Mutational analysis of a minibinder against a Paenibacillus thioredoxin

The target was a thiol-disulfide isomerase/thioredoxin from Paenibacillus.

Target sequence: MNRIDNQQQFQDEIAQDKYTIMKFDATWCPDCKNLDRFIGDIVSEHKDKSFFAVDSEQFDTLAEKYDVRGIPSLLVFRNGQKLDHLHSKFAKTPTQIREYLNKLAVSSAGK

Starting binder sequence: NNLSPEELKDAEELSEIFDLIVYARRKFKKYLRNGRNEKDLKEVIRLLRRIMEKYRRFRRRKQQ

This is the structural model for those sequences.
Amino acid sequence: MNRIDNQQQFQDEIAQDKYTIMKFDATWCPDCKNLDRFIGDIVSEHKDKSFFAVDSEQFDTLAEKYDVRGIPSLLVFRNGQKLDHLHSKFAKTPTQIREYLNKLAVSSAGK
Amino acid sequence: NNLSPEELKDAEELSEIFDLIVYARRKFKKYLRNGRNEKDLKEVIRLLRRIMEKYRRFRRRKQQ
Repeated sequence: MNRIDNQQQFQDEIAQDKYTIMKFDATWCPDCKNLDRFIGDIVSEHKDKSFFAVDSEQFDTLAEKYDVRGIPSLLVFRNGQKLDHLHSKFAKTPTQIREYLNKLAVSSAGK
Repeated sequence: NNLSPEELKDAEELSEIFDLIVYARRKFKKYLRNGRNEKDLKEVIRLLRRIMEKYRRFRRRKQQ
């Protein structure tokens, strides 16, 4: 999963006319390390979406702006707007992440 | 390696406390950045109190 390197990159990626998933994390976060062990396979299942990791400590102003309260959190963007937020409590297992992302694909397809 | 129901509950409660610590740390950094105003400090204190409340509940459950 590619990482956000700077503020402008974050803004450019969320502006795309496709679902962009921003995973807020931190290098010392145990739950984030556990997620990293399985998230790659799930990402490969969703090629219609863009995925980026965002260091919540480096980008604390973004974490504040988008009300990230726990990590890891998945935030969904499209056309410059935050559309949804998977809170850290619900972002712990492969099943939770797969079900969430599959729900987004169905909603997108049904519009 | 499967965790027992108790170990899973411990992990969930500790994860919630961990998330609050992360959030409190970010609010403290905001306090320092924004001129150390009273409003931002009150938010940090509120989060610390919530962390302590959850810790006390965790401790009571483990001591039972």

All structures and binding effects described here were computed, and confirming them would take experiments.

The first mutant changed aspartate 19 to threonine in the binder's first helix, and it ranked lower than the starting design, which served as the initial reference. Neither could be placed reliably on the target, so no contact explained the difference.

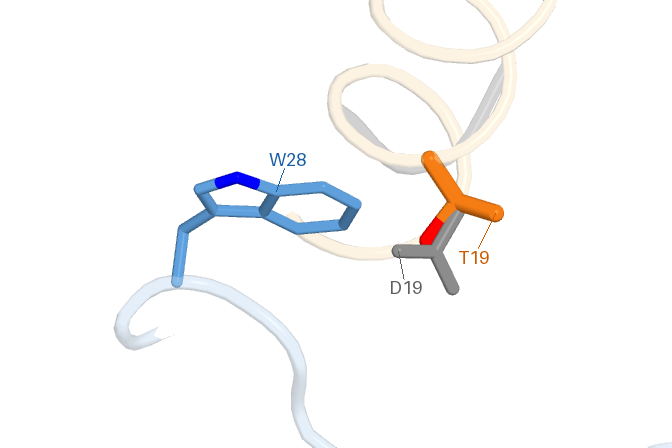
Aspartate 19 to threonine near target Trp28, with the old binder laid onto the new pose, the old side chain gray, the new one orange and the target blue. Each close-up shows one of several predicted models, with close polar atoms joined by dashes; some don't hold up in repeat predictions, and the text doesn't count them.

Mutating phenylalanine 18 to tryptophan gave a predicted loss. The larger ring left the binding mode just as uncertain, and the cause was unclear.

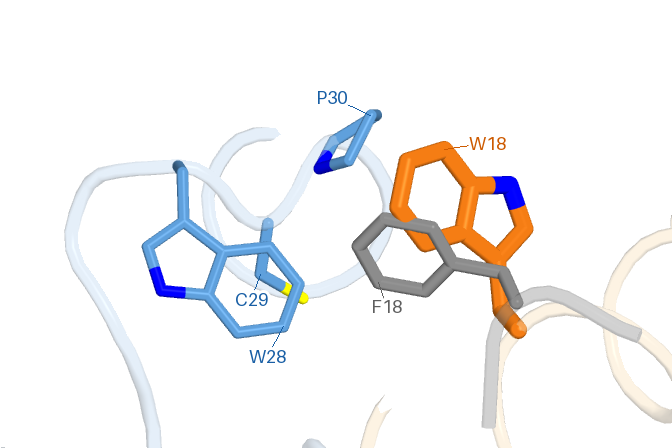
Phenylalanine 18 to tryptophan, with target Trp28, Cys29 and Pro30.

Glutamate 16 to glutamine came out behind in the prediction. Removing this negative charge did not settle the binder into a defined position.

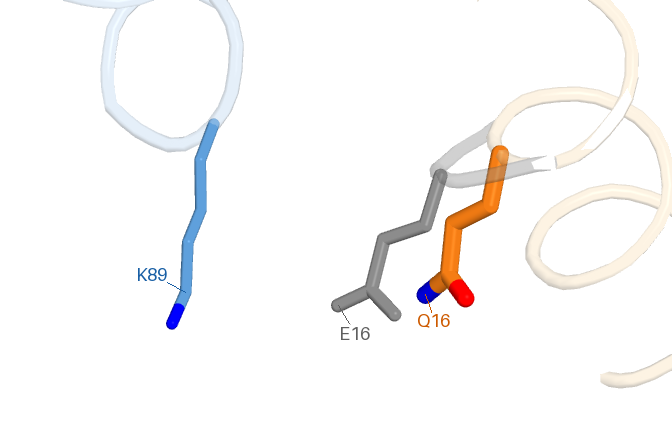
Glutamate 16 to glutamine, beside target Lys89.

A mutant combining leucine 8 to glutamate, lysine 27 to leucine and lysine 29 to arginine, all in the first helix, was predicted to bind worse. Again there was no dependable interface to interpret.

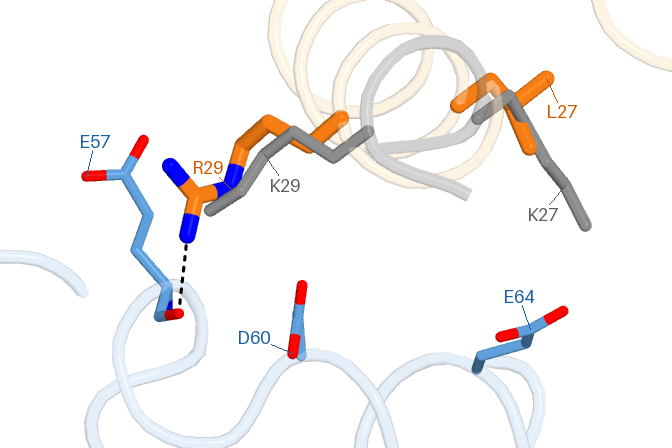
Lysine 29 to arginine and lysine 27 to leucine, with target Glu57, Asp60 and Glu64.

Together, glutamate 16 to lysine, valine 22 to isoleucine and arginine 26 to phenylalanine ranked lower. Placement remained uncertain despite the added hydrophobic surface, and the starting design stayed the reference.

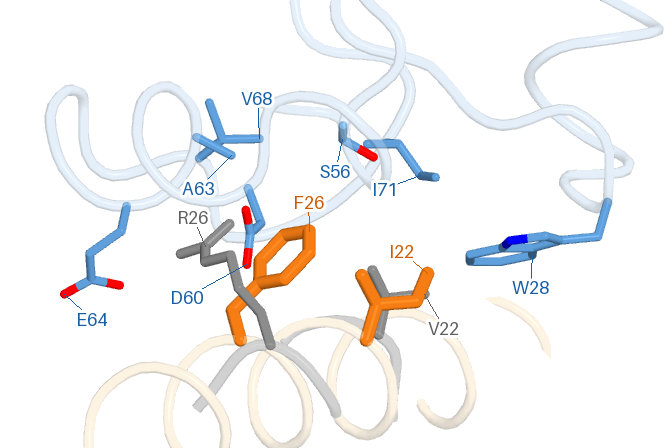
Arginine 26 to phenylalanine and valine 22 to isoleucine, near target Trp28, Asp60, Ala63 and Ile71.

Arginine 26 to leucine came out ahead in the prediction and became the reference. The binder now had a credible position, with Leu26 of its first helix resting against Asp60, Ala63 and Glu64 on a target helix. Although two of these are acidic, the alanine and the carbon portions of its neighbours probably offered a small nonpolar patch suited to leucine.

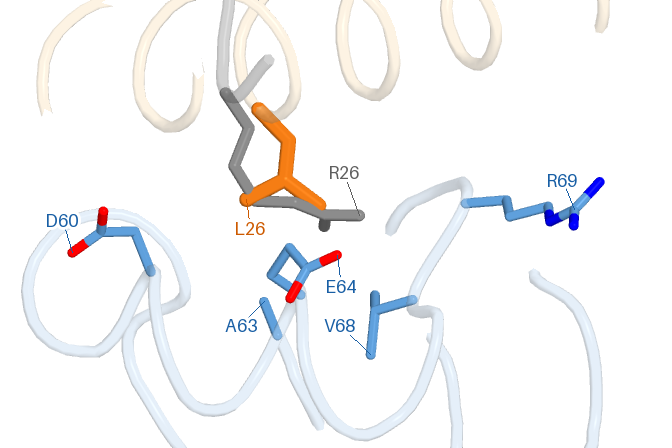
Arginine 26 to leucine, with target Asp60, Ala63 and Glu64.

Changing arginine 25 to alanine, leucine 26 to asparagine and arginine 33 to tyrosine produced a large predicted loss. In the reference, Leu26 was flanked by salt bridges from binder Arg25 to target Glu57 and from binder Arg33 to target Asp60. The mutant gave up both charges and the nonpolar side chain, any of which might explain why it no longer docked convincingly.

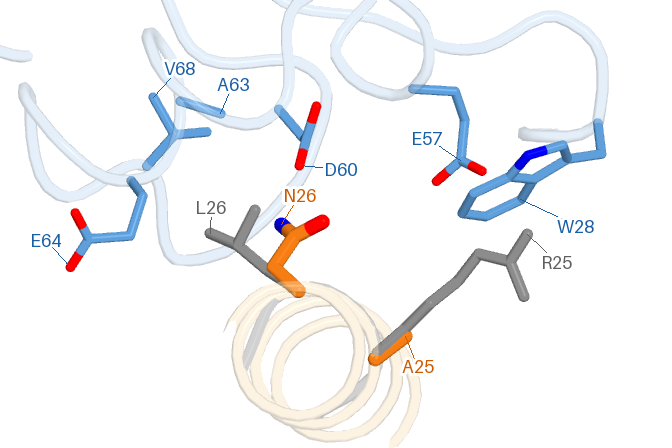
Leucine 26 to asparagine and arginine 25 to alanine, overlaid on the reference pose near target Glu57, Asp60 and Ala63.

With alanine 11 to phenylalanine, valine 22 to phenylalanine and lysine 29 to arginine, the binder was predicted to bind far better, and all three mutations were carried forward. Val22 had touched target Trp28 and Ile71, whereas Phe22 also reached Ser56, Val68, Arg69 and Gly70, suggesting that the ring filled the space between these target loops more completely. Binder Phe11 met target Asp31, where alanine had made no lasting contact. Binder Arg29 kept the salt bridge to target Glu57 but not lysine's hydrogen bond to its backbone. Elsewhere, binder Ser15, Phe18 and Leu26 lost contact with target Lys92, Cys29 and Glu64, respectively. Phe22 was a plausible contributor to the gain, but none of the three mutations was tested alone.

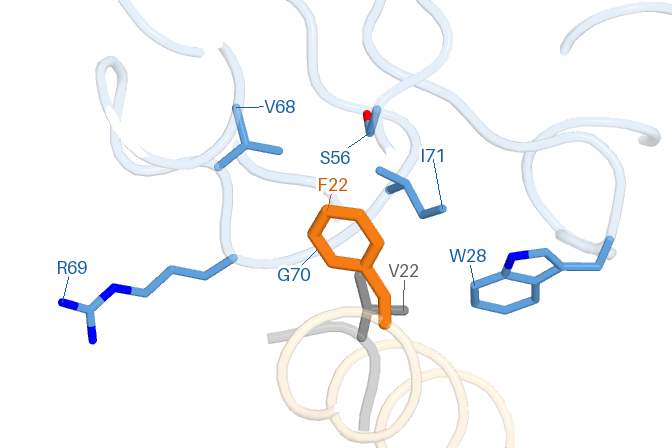
Valine 22 to phenylalanine, among target Trp28, Ser56, Val68, Arg69, Gly70 and Ile71.

The combination of aspartate 19 to serine, phenylalanine 22 to isoleucine and leucine 26 to aspartate ranked far lower than this new reference. Binder Asp19 had lain against target Gly70 and formed hydrogen bonds to Ser88 and the backbone of Ile71. The mutant, which had no reliable placement, shortened that side chain, removed the aromatic ring and put a negative charge where leucine had faced target Asp60. Each could have contributed.

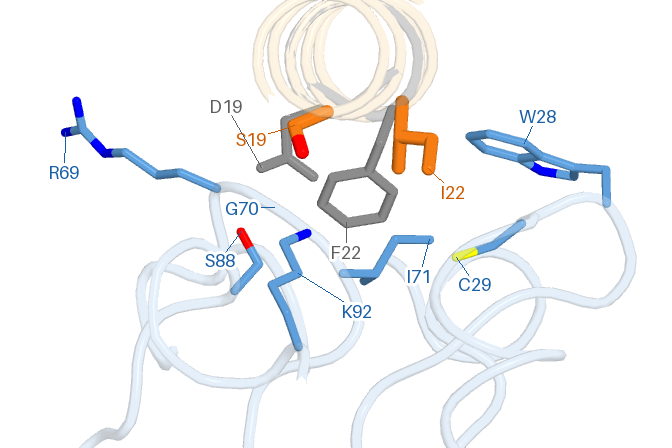
Phenylalanine 22 to isoleucine and aspartate 19 to serine, overlaid on the reference pose near target Trp28, Ile71 and Ser88.

Aspartate 19 to threonine, tyrosine 23 to arginine and leucine 26 to valine were together expected to reduce affinity sharply. Thr19 only grazed target Arg69 and Gly70, without aspartate's hydrogen bonds, and the shorter Val26 made no consistent contact. Binder Arg33 also parted from target Thr61. New hydrogen bonds from binder Arg23 to the backbone of target Arg69, and from binder Ser15 to target Lys92, apparently could not compensate.

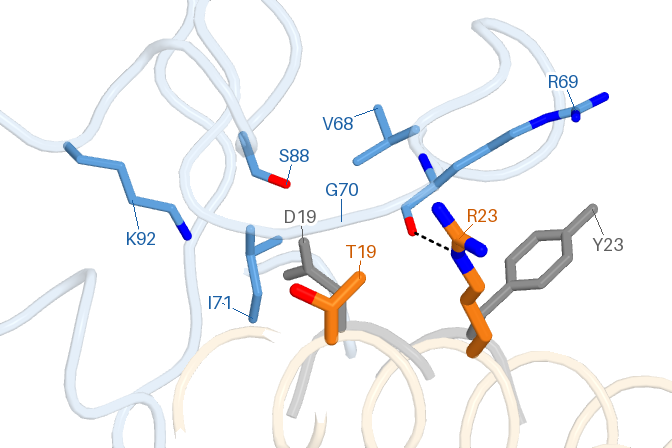
Aspartate 19 to threonine and tyrosine 23 to arginine, with target Arg69, Gly70, Ile71 and Ser88.

On its own, aspartate 19 to leucine came out far behind in the prediction. Leucine is close to aspartate in shape, but its side chain cannot hydrogen-bond to target Ile71 or Ser88, and the defined binding mode disappeared. This single mutation suggested that those polar interactions helped anchor the helix.

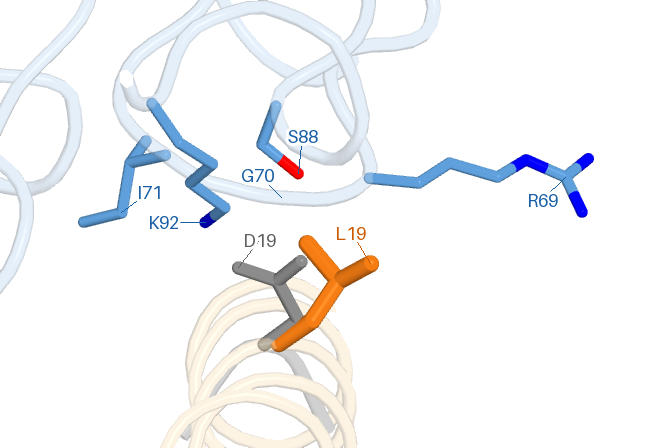
Aspartate 19 to leucine, overlaid on the reference pose near target Gly70, Ile71 and Ser88.

Pairing tyrosine 23 to aspartate with arginine 33 to leucine led to a large predicted loss. Binder Tyr23 had leaned on target Arg69, while binder Arg33 had formed salt bridges with target Asp60 and Glu64 and touched Thr61. The mutant could not be positioned with confidence, perhaps because it had lost an aromatic contact, its attraction to the acidic helix had weakened, or both.

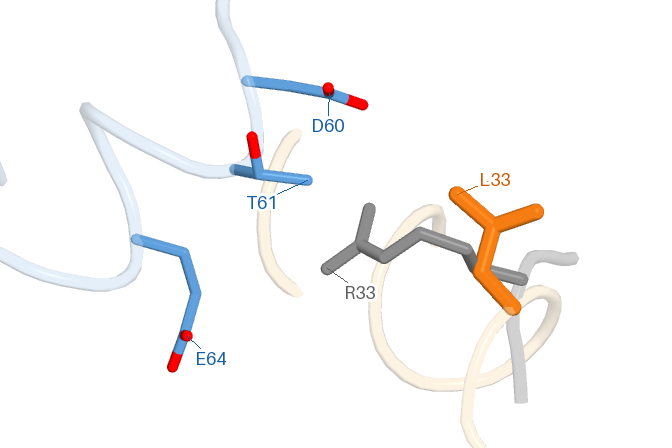
Arginine 33 to leucine, with target Asp60, Thr61 and Glu64.

The mutant carrying aspartate 19 to glutamine, phenylalanine 22 to asparagine and arginine 25 to histidine was predicted to bind far worse. Its interface was undefined. Glutamine is longer than aspartate and uncharged, asparagine lacks the broad face of a phenyl ring, and histidine was unlikely to preserve the salt bridge to target Glu57, but these effects could not be separated.

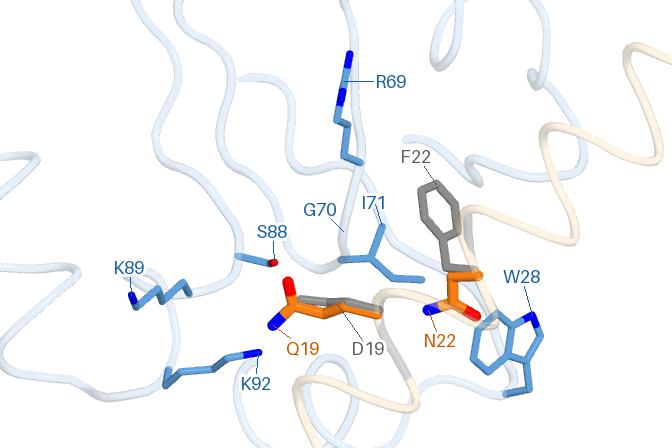
Aspartate 19 to glutamine and phenylalanine 22 to asparagine, overlaid on the reference pose near target Trp28, Ile71 and Ser88.

Tyrosine 23 to phenylalanine ranked about level with the reference and was not retained. Either ring lay against target Arg69, which suggested that the hydroxyl group mattered little. An added contact between binder Phe11 and target Lys92 brought no evident benefit.

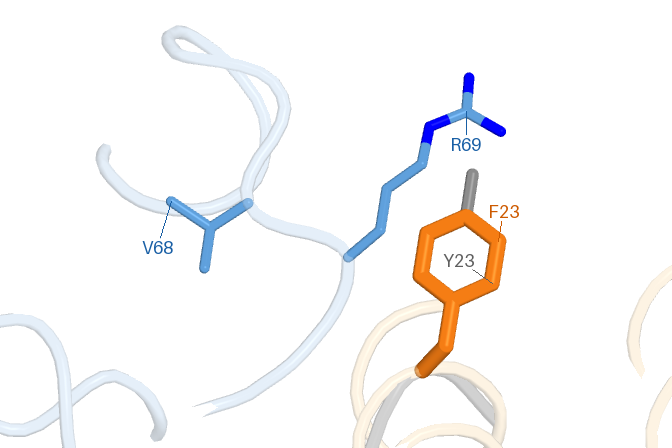
Tyrosine 23 to phenylalanine, beside target Val68 and Arg69.

Mutating phenylalanine 22 to serine, arginine 25 to tyrosine and arginine 29 to aspartate left the binder far behind in the prediction. Both arginines had paired with target Glu57, and an aspartate at position 29 would probably be repelled by that residue and by target Asp60. With the Phe22 ring also gone, no convincing complex emerged.

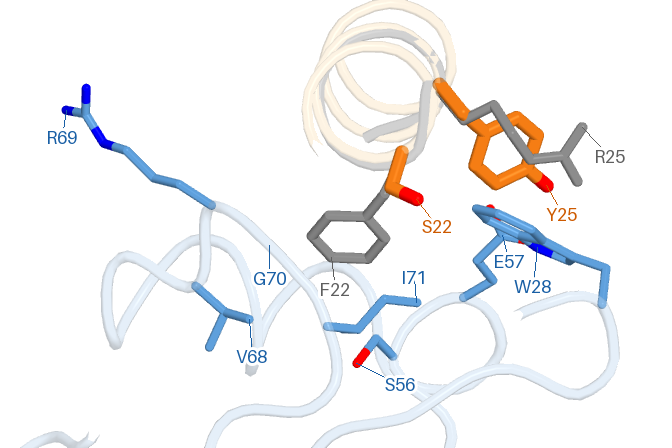
Phenylalanine 22 to serine and arginine 25 to tyrosine, overlaid on the reference pose near target Trp28, Glu57 and Ile71.

The single mutation of lysine 30 to tyrosine was expected to reduce affinity greatly. Tyrosine still touched target Glu64 but could not replace lysine's salt bridge to it. Binder Arg29 also lost its salt bridge to target Glu57, and binder Arg33 its contact with target Thr61. A positive charge at position 30 therefore seemed to help hold this whole stretch of helix in place.

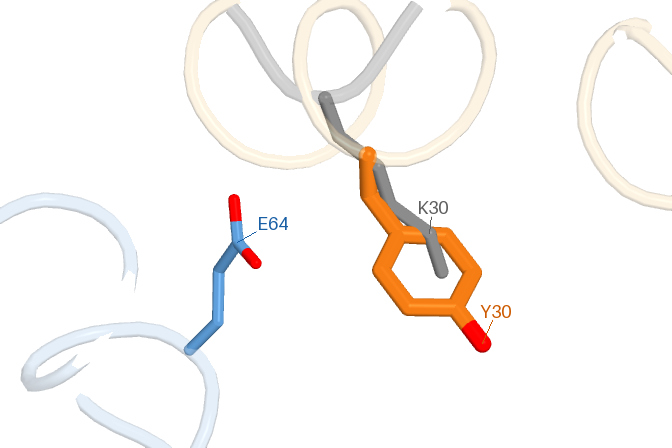
Lysine 30 to tyrosine, beside target Glu64.

Phenylalanine 18 to tyrosine, combined with lysine 30 to arginine, gave a predicted gain, and both mutations were kept. Tyr18 preserved the contact with target Pro30 and added one with Trp28, while Arg30 maintained the salt bridge to target Glu64. The gain may have come from the wider aromatic contact, from arginine's longer reach, or from both.

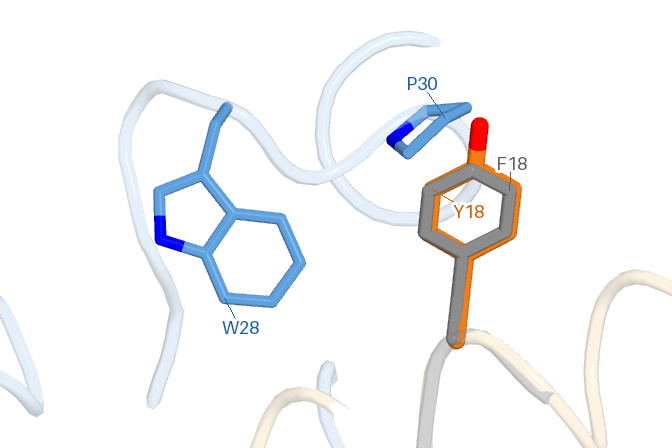
Phenylalanine 18 to tyrosine, with target Trp28 and Pro30.

This mutant was the best design overall and was predicted to bind far better than the starting sequence, with a confidently modelled interface. It had acquired Phe11, Tyr18, Phe22, Leu26, Arg29 and Arg30.

Final binder sequence: NNLSPEELKDFEELSEIYDLIFYARLKFRRYLRNGRNEKDLKEVIRLLRRIMEKYRRFRRRKQQ

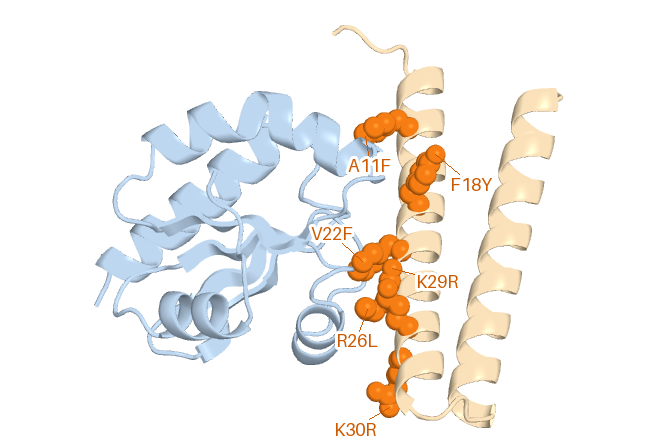
The final complex, with the target pale blue, the binder pale orange and the side chains that differ from the start shown as orange spheres.

Overall, the predictions favored a single binder helix presenting two kinds of surface. Toward the target's loops, they favored aspartate at position 19 to hydrogen-bond with Ile71 and Ser88, surrounded by aromatic residues: phenylalanine at 22 between target Trp28 and the Val68 to Ile71 loop, tyrosine at 18 against Trp28 and Pro30, and tyrosine or phenylalanine at 23 against Arg69. Binder Ser15 added a hydrogen bond to target Asp31. Toward the target's acidic region, they favored leucine at 26 against Asp60 and Ala63, with positive side chains at 25, 29, 30 and 33 to pair with Glu57, Asp60 and Glu64.

Single mutations gave the clearest support for leucine at 26, and against a nonpolar replacement at 19 or an uncharged one at 30. Combined mutations argued, less directly, against a smaller side chain at 22, a shorter or polar one at 26, and the removal of positive charge at 25, 29 or 33.